# Minibinder variants against YgiN

The target is the bacterial quinol monooxygenase YgiN.

Target sequence: MGEVTLSGLLVCRSDEEVAAVEAHLRAHIELTRAEPGCLSFDVVRTEDPWVWRVDERFDGPAAFAAHQQRVAAGEWGAATKTVERRYSVRGL

Starting binder: GIRIYRRRNQIIIELSLEELKREARRRGLNPLQALYDIAQEKAREYGAASVKYIIYDSEGDIMAEATVERGSPEIHLTIIPPDARRARRRARRQ

In silico complex, binder last:
């Protein structure tokens, strides 16, 4: 096995945070899906317009860690810094 | 420093993000791997049902909380954004 999976929610608290997610999401998905070891990466809105569901799969802990580092250093991380994250992570 | 104590059937580990990163480096793991391994070790060592982490930023505010159940492959993680941390600090000063 060896896969690392993450599922959870991005929880916005304002329309400004929603706008930041919407403005940067397409690029974030494209960059993530291009990362070595990314098996799947999906972020979709829920019925609540302030909440997105996140589902991620990576081929191992190293690929997952590299993804987290890219987010922390990049525009997605900066633009959505104020968005609360509630995650379940498996496979570490 | 790192604080470890027990409340009922749960082990509580309080540490800063930097302390977690340092322990991860010592083990040759990334931080979430270290968090998971330590939790399973402590739950088994003390016979506890779960481990809860309270992770602090450099300002001393809680930046994340995590829970690991003994024998479970999951980490449940909540990451608290910086502005929510600042609001909590202001409220405490009142």
């Amino acid at each position: 096995m060896g896969e690392v999976t993450l599922s959870g929610l991005l929880v916005c608290r304002s329309d400004e945070e929603v706008a930041a997610v919407e403005a940067h999401l397409r690029a974030h998905i494209e960059l993530t899906r291009a990362e070595p070891g990314c098996l799947s990466f999906d972020v979709v809105r829920t019925e609540d317009p302030w909440v997105w569901r996140v589902d991620e799969r990576f081929d191992g802990p190293a690929a997952f860690a590299a993804h987290q580092q890219r987010v922390a250093a990049g525009e997605w991380g900066a633009a959505t810094k104020t968005v609360e994250r509630r995650y379940s992570v498996r496979g570490l | 420093g790192i604080r470890i104590y027990r409340r009922r059937n749960q082990i509580i580990i309080e540490l800063s993000l930097e302390e977690l990163k340092r322990e991860a480096r010592r083990r040759g793991l990334n931080p979430l791997q270290a968090l998971y391994d330590i939790a399973q070790e402590k739950a088994r060592e003390y016979g506890a049902a779960s481990v809860k982490y309270i992770i602090y930023d450099s300002e001393g505010d809680i930046m994340a909380e995590a829970t690991v159940e003994r024998g479970s492959p999951e980490i449940h993680l909540t990451i608290i954004p910086p502005d929510a941390r600042r609001a909590r600090r202001r409220a405490r000063r009142q």

All structures here, and all gains, losses and ties in binding, are computed rather than measured.

## Helix 2 and the far end of strand 5

The first design carries Q33→N in binder helix 2, where the glutamine rests against target P61 and L92. What follows for predicted binding is impairment, so the starting binder remains the incumbent. Asparagine keeps L92 but loses P61, probably because it is one methylene shorter.

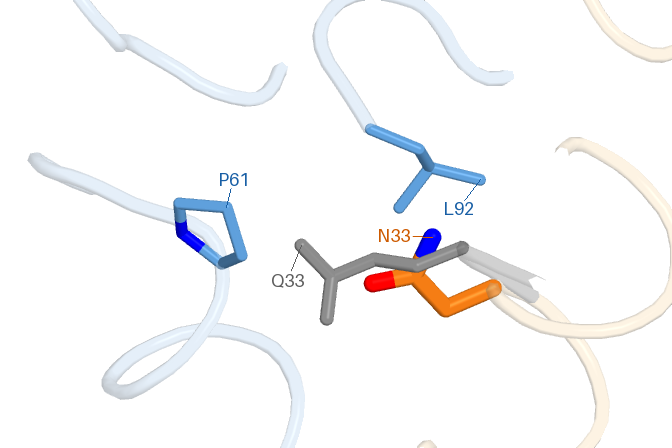
Q33→N beside target P61 and L92, with the old side chain gray, the new one orange and target residues blue. Only one of the repeated predictions is pictured each time, with dashes for its possible hydrogen bonds; only those that persist from model to model count as bonds in the text.

I79→Q replaces a strand 5 isoleucine that lies against target R85 and shares a backbone hydrogen bond with it. In this variant, modelled binding is about as strong as in the incumbent, which stays. Glutamine loses the packing but keeps the hydrogen bond, suggesting that the main chain matters most here.

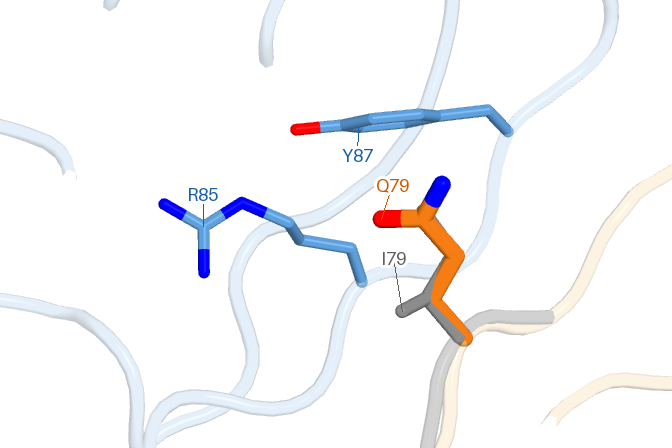
I79→Q with target R85 and Y87.

P81→G removes a loop proline, just past the strand, that presses on target T82 and E84. Predicted affinity rises, and this design becomes the incumbent. Glycine only grazes target K81 and T82, but binder L32 and I75 both gain contact with target V89. A more flexible loop may let the rest of the interface seat better.

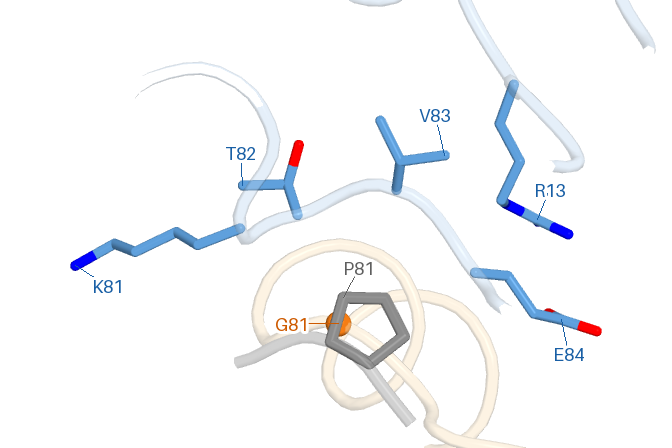
P81→G among target R13, K81, T82, V83 and E84.

## The middle of the paired strand

In H76→I + L77→E, the histidine being replaced brushes target Y87 and S88, and the leucine pairs its backbone with Y87. The predicted result is impaired binding. Binder I76 now meets S88 and E77 keeps the pairing, but binder P73 and I75 lose their contacts with target R90 and V89, respectively. That end of the strand seems to fit less closely.

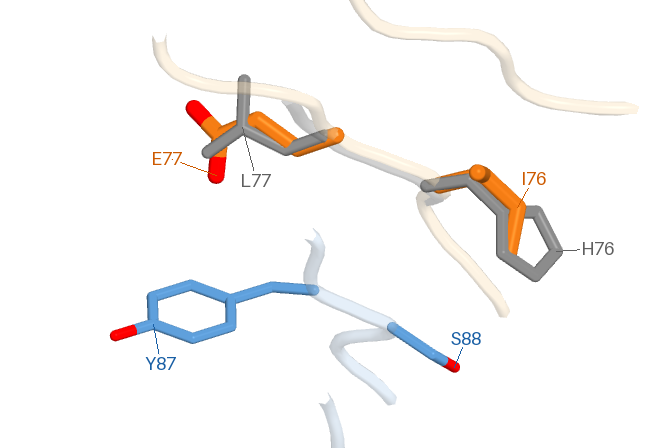
H76→I + L77→E opposite target Y87 and S88.

H76→K + L77→D changes the same two residues facing target Y87 and S88. Here the modelled association is far weaker than in the incumbent. Lysine makes as little contact as histidine, the backbone bond survives, and the same contacts with target R90 and V89 disappear. Both designs swap leucine for an acid, and aspartate's poor strand propensity could explain the larger loss, though neither isolates position 77.

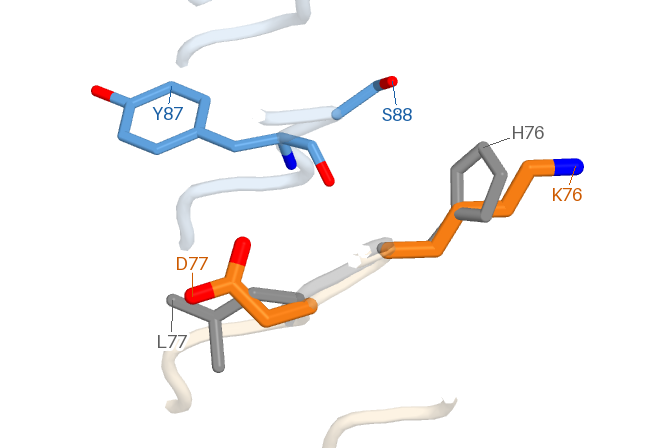
H76→K + L77→D opposite target Y87 and S88.

## The hydrophobic patch and its rim

L32→S + I79→V alters the leucine that nestles among target F64, V89 and L92, along with the isoleucine on target R85. Computed affinity falls steeply relative to the incumbent. Serine retains only L92, and valine only the backbone bond to R85; a new hydrogen bond from binder N30 to the target P61 backbone does not compensate. Since I79→Q sheds the same R85 packing harmlessly, the smaller, polar residue at 32 is the likelier cause.

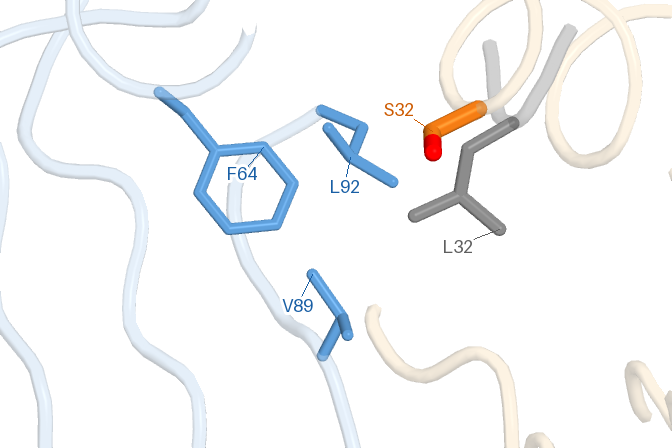
L32→S with target F64, V89 and L92.

L32→E + E74→A + I79→T changes those two positions plus a glutamate that hydrogen-bonds to target S88 and forms a salt bridge with target R90. The consequence for predicted binding is a loss. Binder E32 keeps target F64 and L92 but not V89, A74 touches R90 without either polar link, and T79 adds a hydrogen bond to the target R85 backbone. A carboxylate on a greasy surface is plausibly costly, but the three effects cannot be separated.

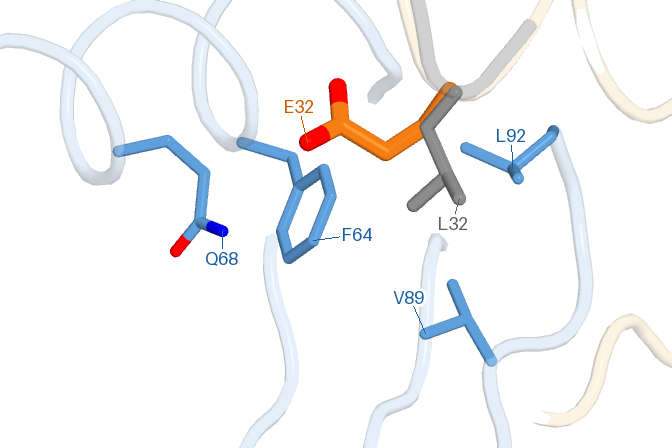
L32→E with target F64, Q68, V89 and L92.

L32→F + P73→Y puts aromatics in place of the leucine on the hydrophobic patch and a proline resting on target R90. Binding is predicted to be far weaker than in the incumbent. Phenylalanine contacts target F64, Q68 and L92, while tyrosine makes a backbone hydrogen bond with target G91. Binder positions 32 and 75 both lose target V89, hinting at a shifted fit that either mutation could cause.

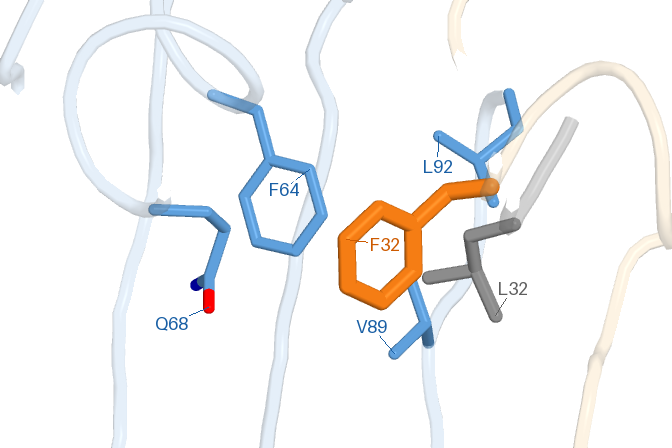
L32→F with target F64, Q68, V89 and L92.

E74→L + G81→Y replaces the glutamate linked to target S88 and R90 and the glycine skimming target K81 and T82. Expected affinity drops below the incumbent's. Leucine keeps only a nonpolar contact with R90, and tyrosine leans on K81 and T82. The target V89 contacts that arrived with glycine vanish, so bulk at binder position 81 may undo that seating, although the lost polar links could contribute.

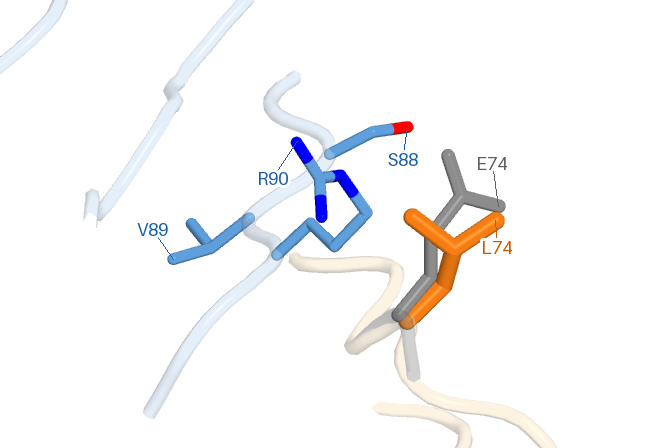
E74→L beside target S88, V89 and R90.

E74→H + I79→T + R88→Y changes that glutamate, the isoleucine on target R85, and a helix 3 arginine with no persistent target contact. What follows for modelled binding is severe impairment. Histidine lies against target R90 without the salt bridge or the S88 hydrogen bond, threonine keeps only the backbone pairing, and tyrosine stays clear of the target. The losses may add up, but the contacts do not readily explain so large a drop.

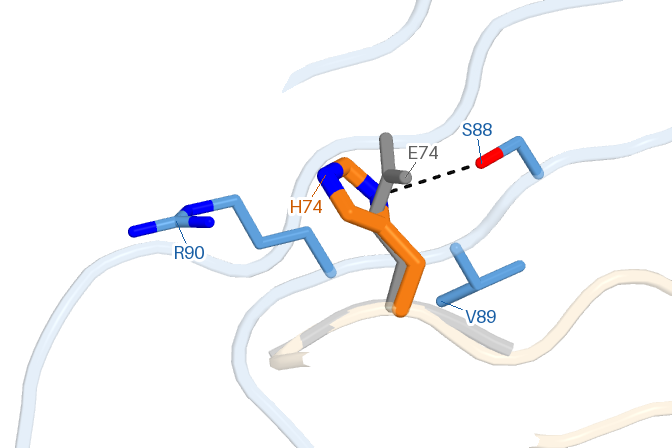
E74→H beside target S88, V89 and R90.

D37→R + I75→L alters a helix 2 aspartate that makes no lasting contact, and an isoleucine that both touches target V89 and pairs with its backbone. Predicted binding is stronger than in the incumbent, so both mutations are carried forward with G81. Leucine keeps the pairing but moves its side chain onto target L92, binder L32 loses V89, and arginine grazes target M1 and L92. Either better coverage of L92 or the charge reversal could be responsible.

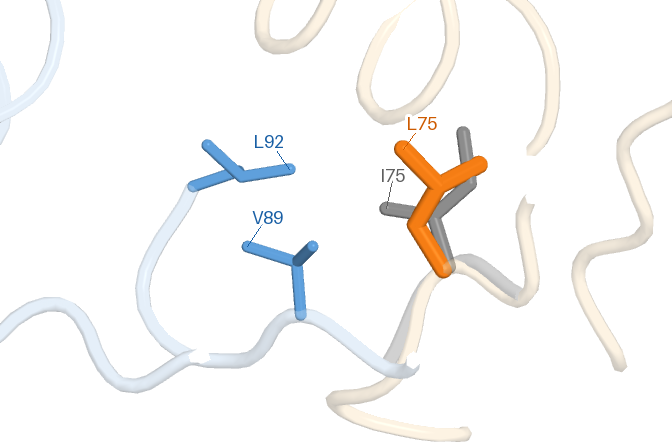
I75→L with target V89 and L92.

N30→Y + L32→F + I80→R replaces an asparagine on target A65, the leucine now on target F64 and L92, and a loop isoleucine with no stable contact. Computed affinity rises, making this the incumbent. Tyrosine spreads across target P61, A62 and A65, phenylalanine spans F64, V89 and L92, and arginine just reaches target T82 and E84. Broader aromatic coverage is a plausible reason, though no mutation is isolated. F32 reaches V89 here, unlike in the P73→Y design, so its value seems to depend on its neighbours.

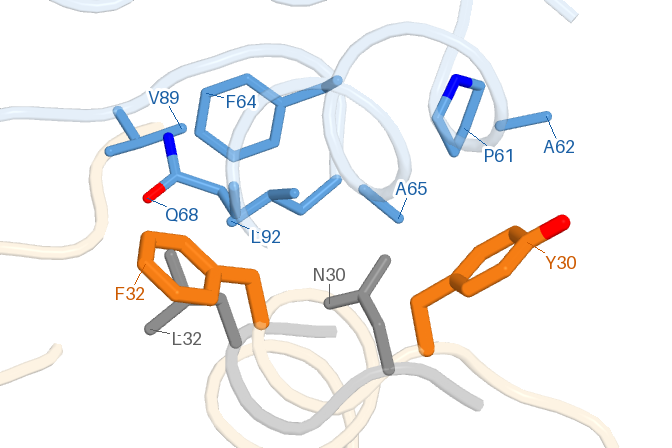
N30→Y + L32→F with target P61, A62, F64, A65, Q68, V89 and L92.

## The loops flanking the strand

G81→N adds a side chain where glycine lightly touches target K81 and T82. The predicted effect on binding is negligible, and the incumbent stays. Asparagine contacts K81 and hydrogen-bonds to its backbone, while binder R80 gains a salt bridge with target E84. Such polar links may only repay the cost of displacing water.

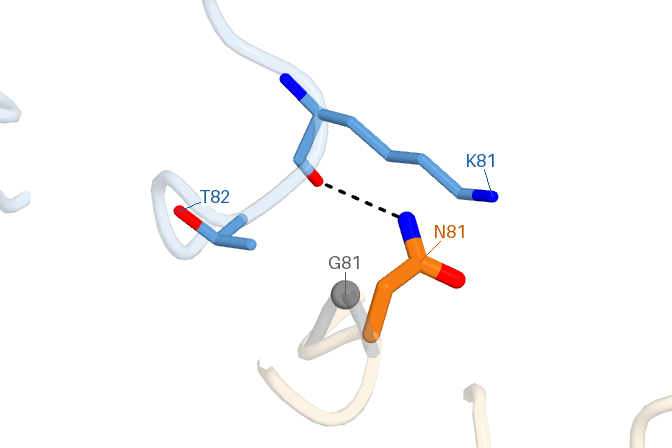
G81→N beside target K81 and T82.

R37→L + P73→R changes two residues with only glancing contacts, the arginine with target L92 and the proline with target V89, R90 and G91. Modelled binding is about as strong as in the incumbent, and neither mutation is kept. Leucine makes no steady contact and the new arginine is as peripheral as the proline, which suggests that a positive charge at binder position 37 is dispensable.

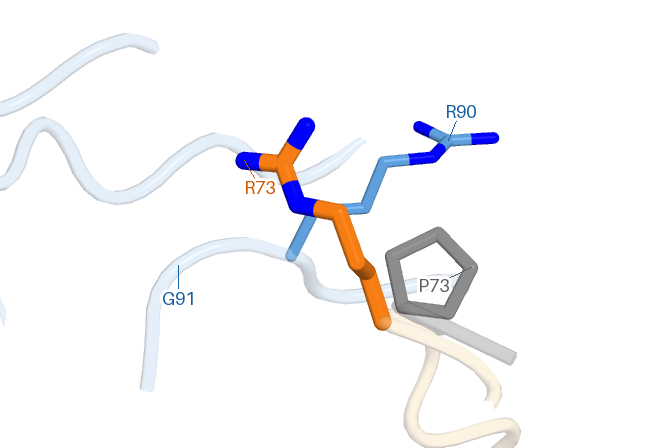
P73→R near target R90 and G91.

Q33→E + E74→V + R80→I replaces the glutamine on target P61 and L92, the glutamate linked to target S88 and R90, and the arginine near target T82 and E84. Predicted affinity stays roughly level, leaving the incumbent in place. Binder E33 keeps P61 but loses L92, V74 lies against S88 and R90, and I80 makes no lasting contact. Binder H76 picks up a hydrogen bond to S88, perhaps compensating, so the salt bridge looks inessential in this setting.

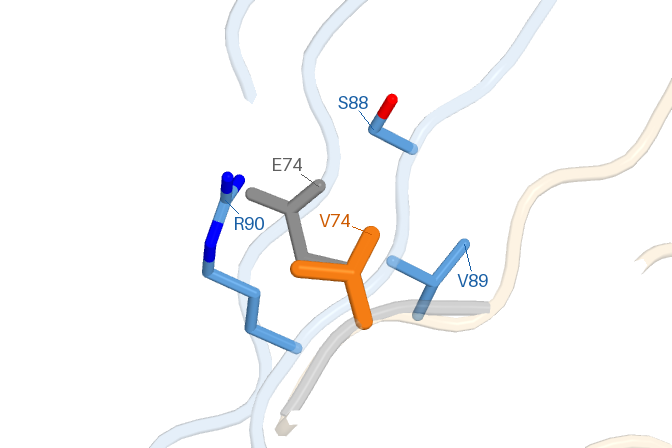
E74→V beside target S88, V89 and R90.

R80→K exchanges the arginine skirting target T82 and E84 for another basic residue. No net effect on binding is predicted, and arginine is retained. Lysine finds no regular partner on the target, consistent with a position that contributes little.

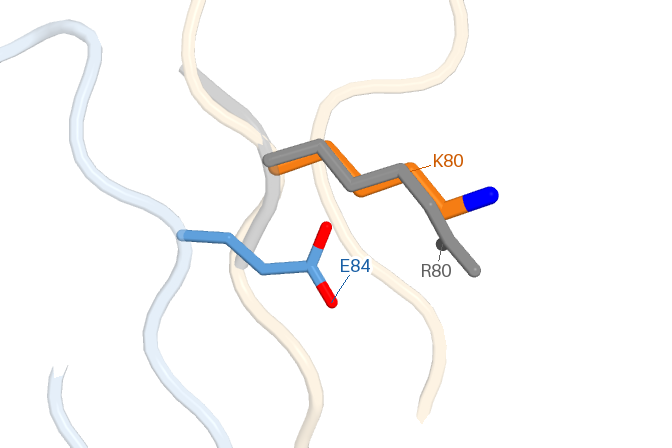
R80→K near target E84.

## The whole interface

The best design is the one that introduces N30→Y + L32→F + I80→R, on top of P81→G and D37→R + I75→L. It is predicted to bind far better than the start, with a confidently modelled interface.

Its sequence: GIRIYRRRNQIIIELSLEELKREARRRGLYPFQALYRIAQEKAREYGAASVKYIIYDSEGDIMAEATVERGSPELHLTIRGPDARRARRRARRQ

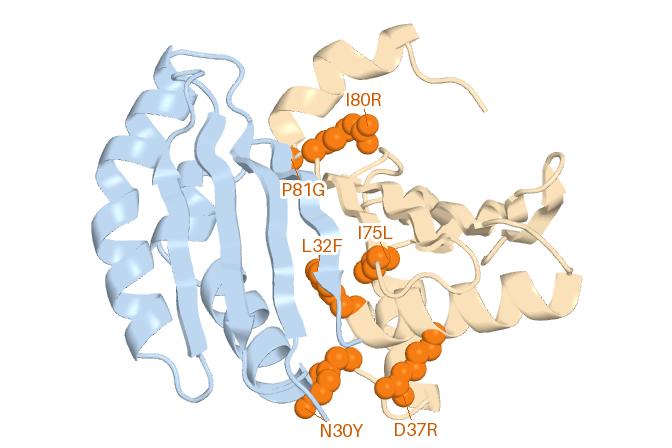
The final complex, with the target pale blue, the binder pale orange and side chains that differ from the start as orange spheres.

The predictions favor a binder that pairs a strand with the target's and covers the adjacent hydrophobic surface. Binder L75, L77 and I79 make backbone hydrogen bonds with target V89, Y87 and R85, respectively, while binder T78 and P82 rest on target E84 and K81. Position 32 is best served by a large nonpolar side chain reaching target F64, V89 and L92, with binder L75 and Y36 also covering L92. On the target helix, the preferred design has an aromatic at binder position 30 and a side chain at 33 long enough to reach target P61.

Around the rim, the predictions favor glycine or asparagine over proline at binder position 81, and tolerate the substitutions tried at 37 and 80. Glutamate at 74 complements target S88 and R90, though valine is accommodated in one combination. They disfavor asparagine at 33 and, on the evidence of combined mutations only, serine or glutamate at 32, acids at 77 and tyrosine at 73. Extra hydrogen bonds at the edge do not by themselves promise better predicted binding.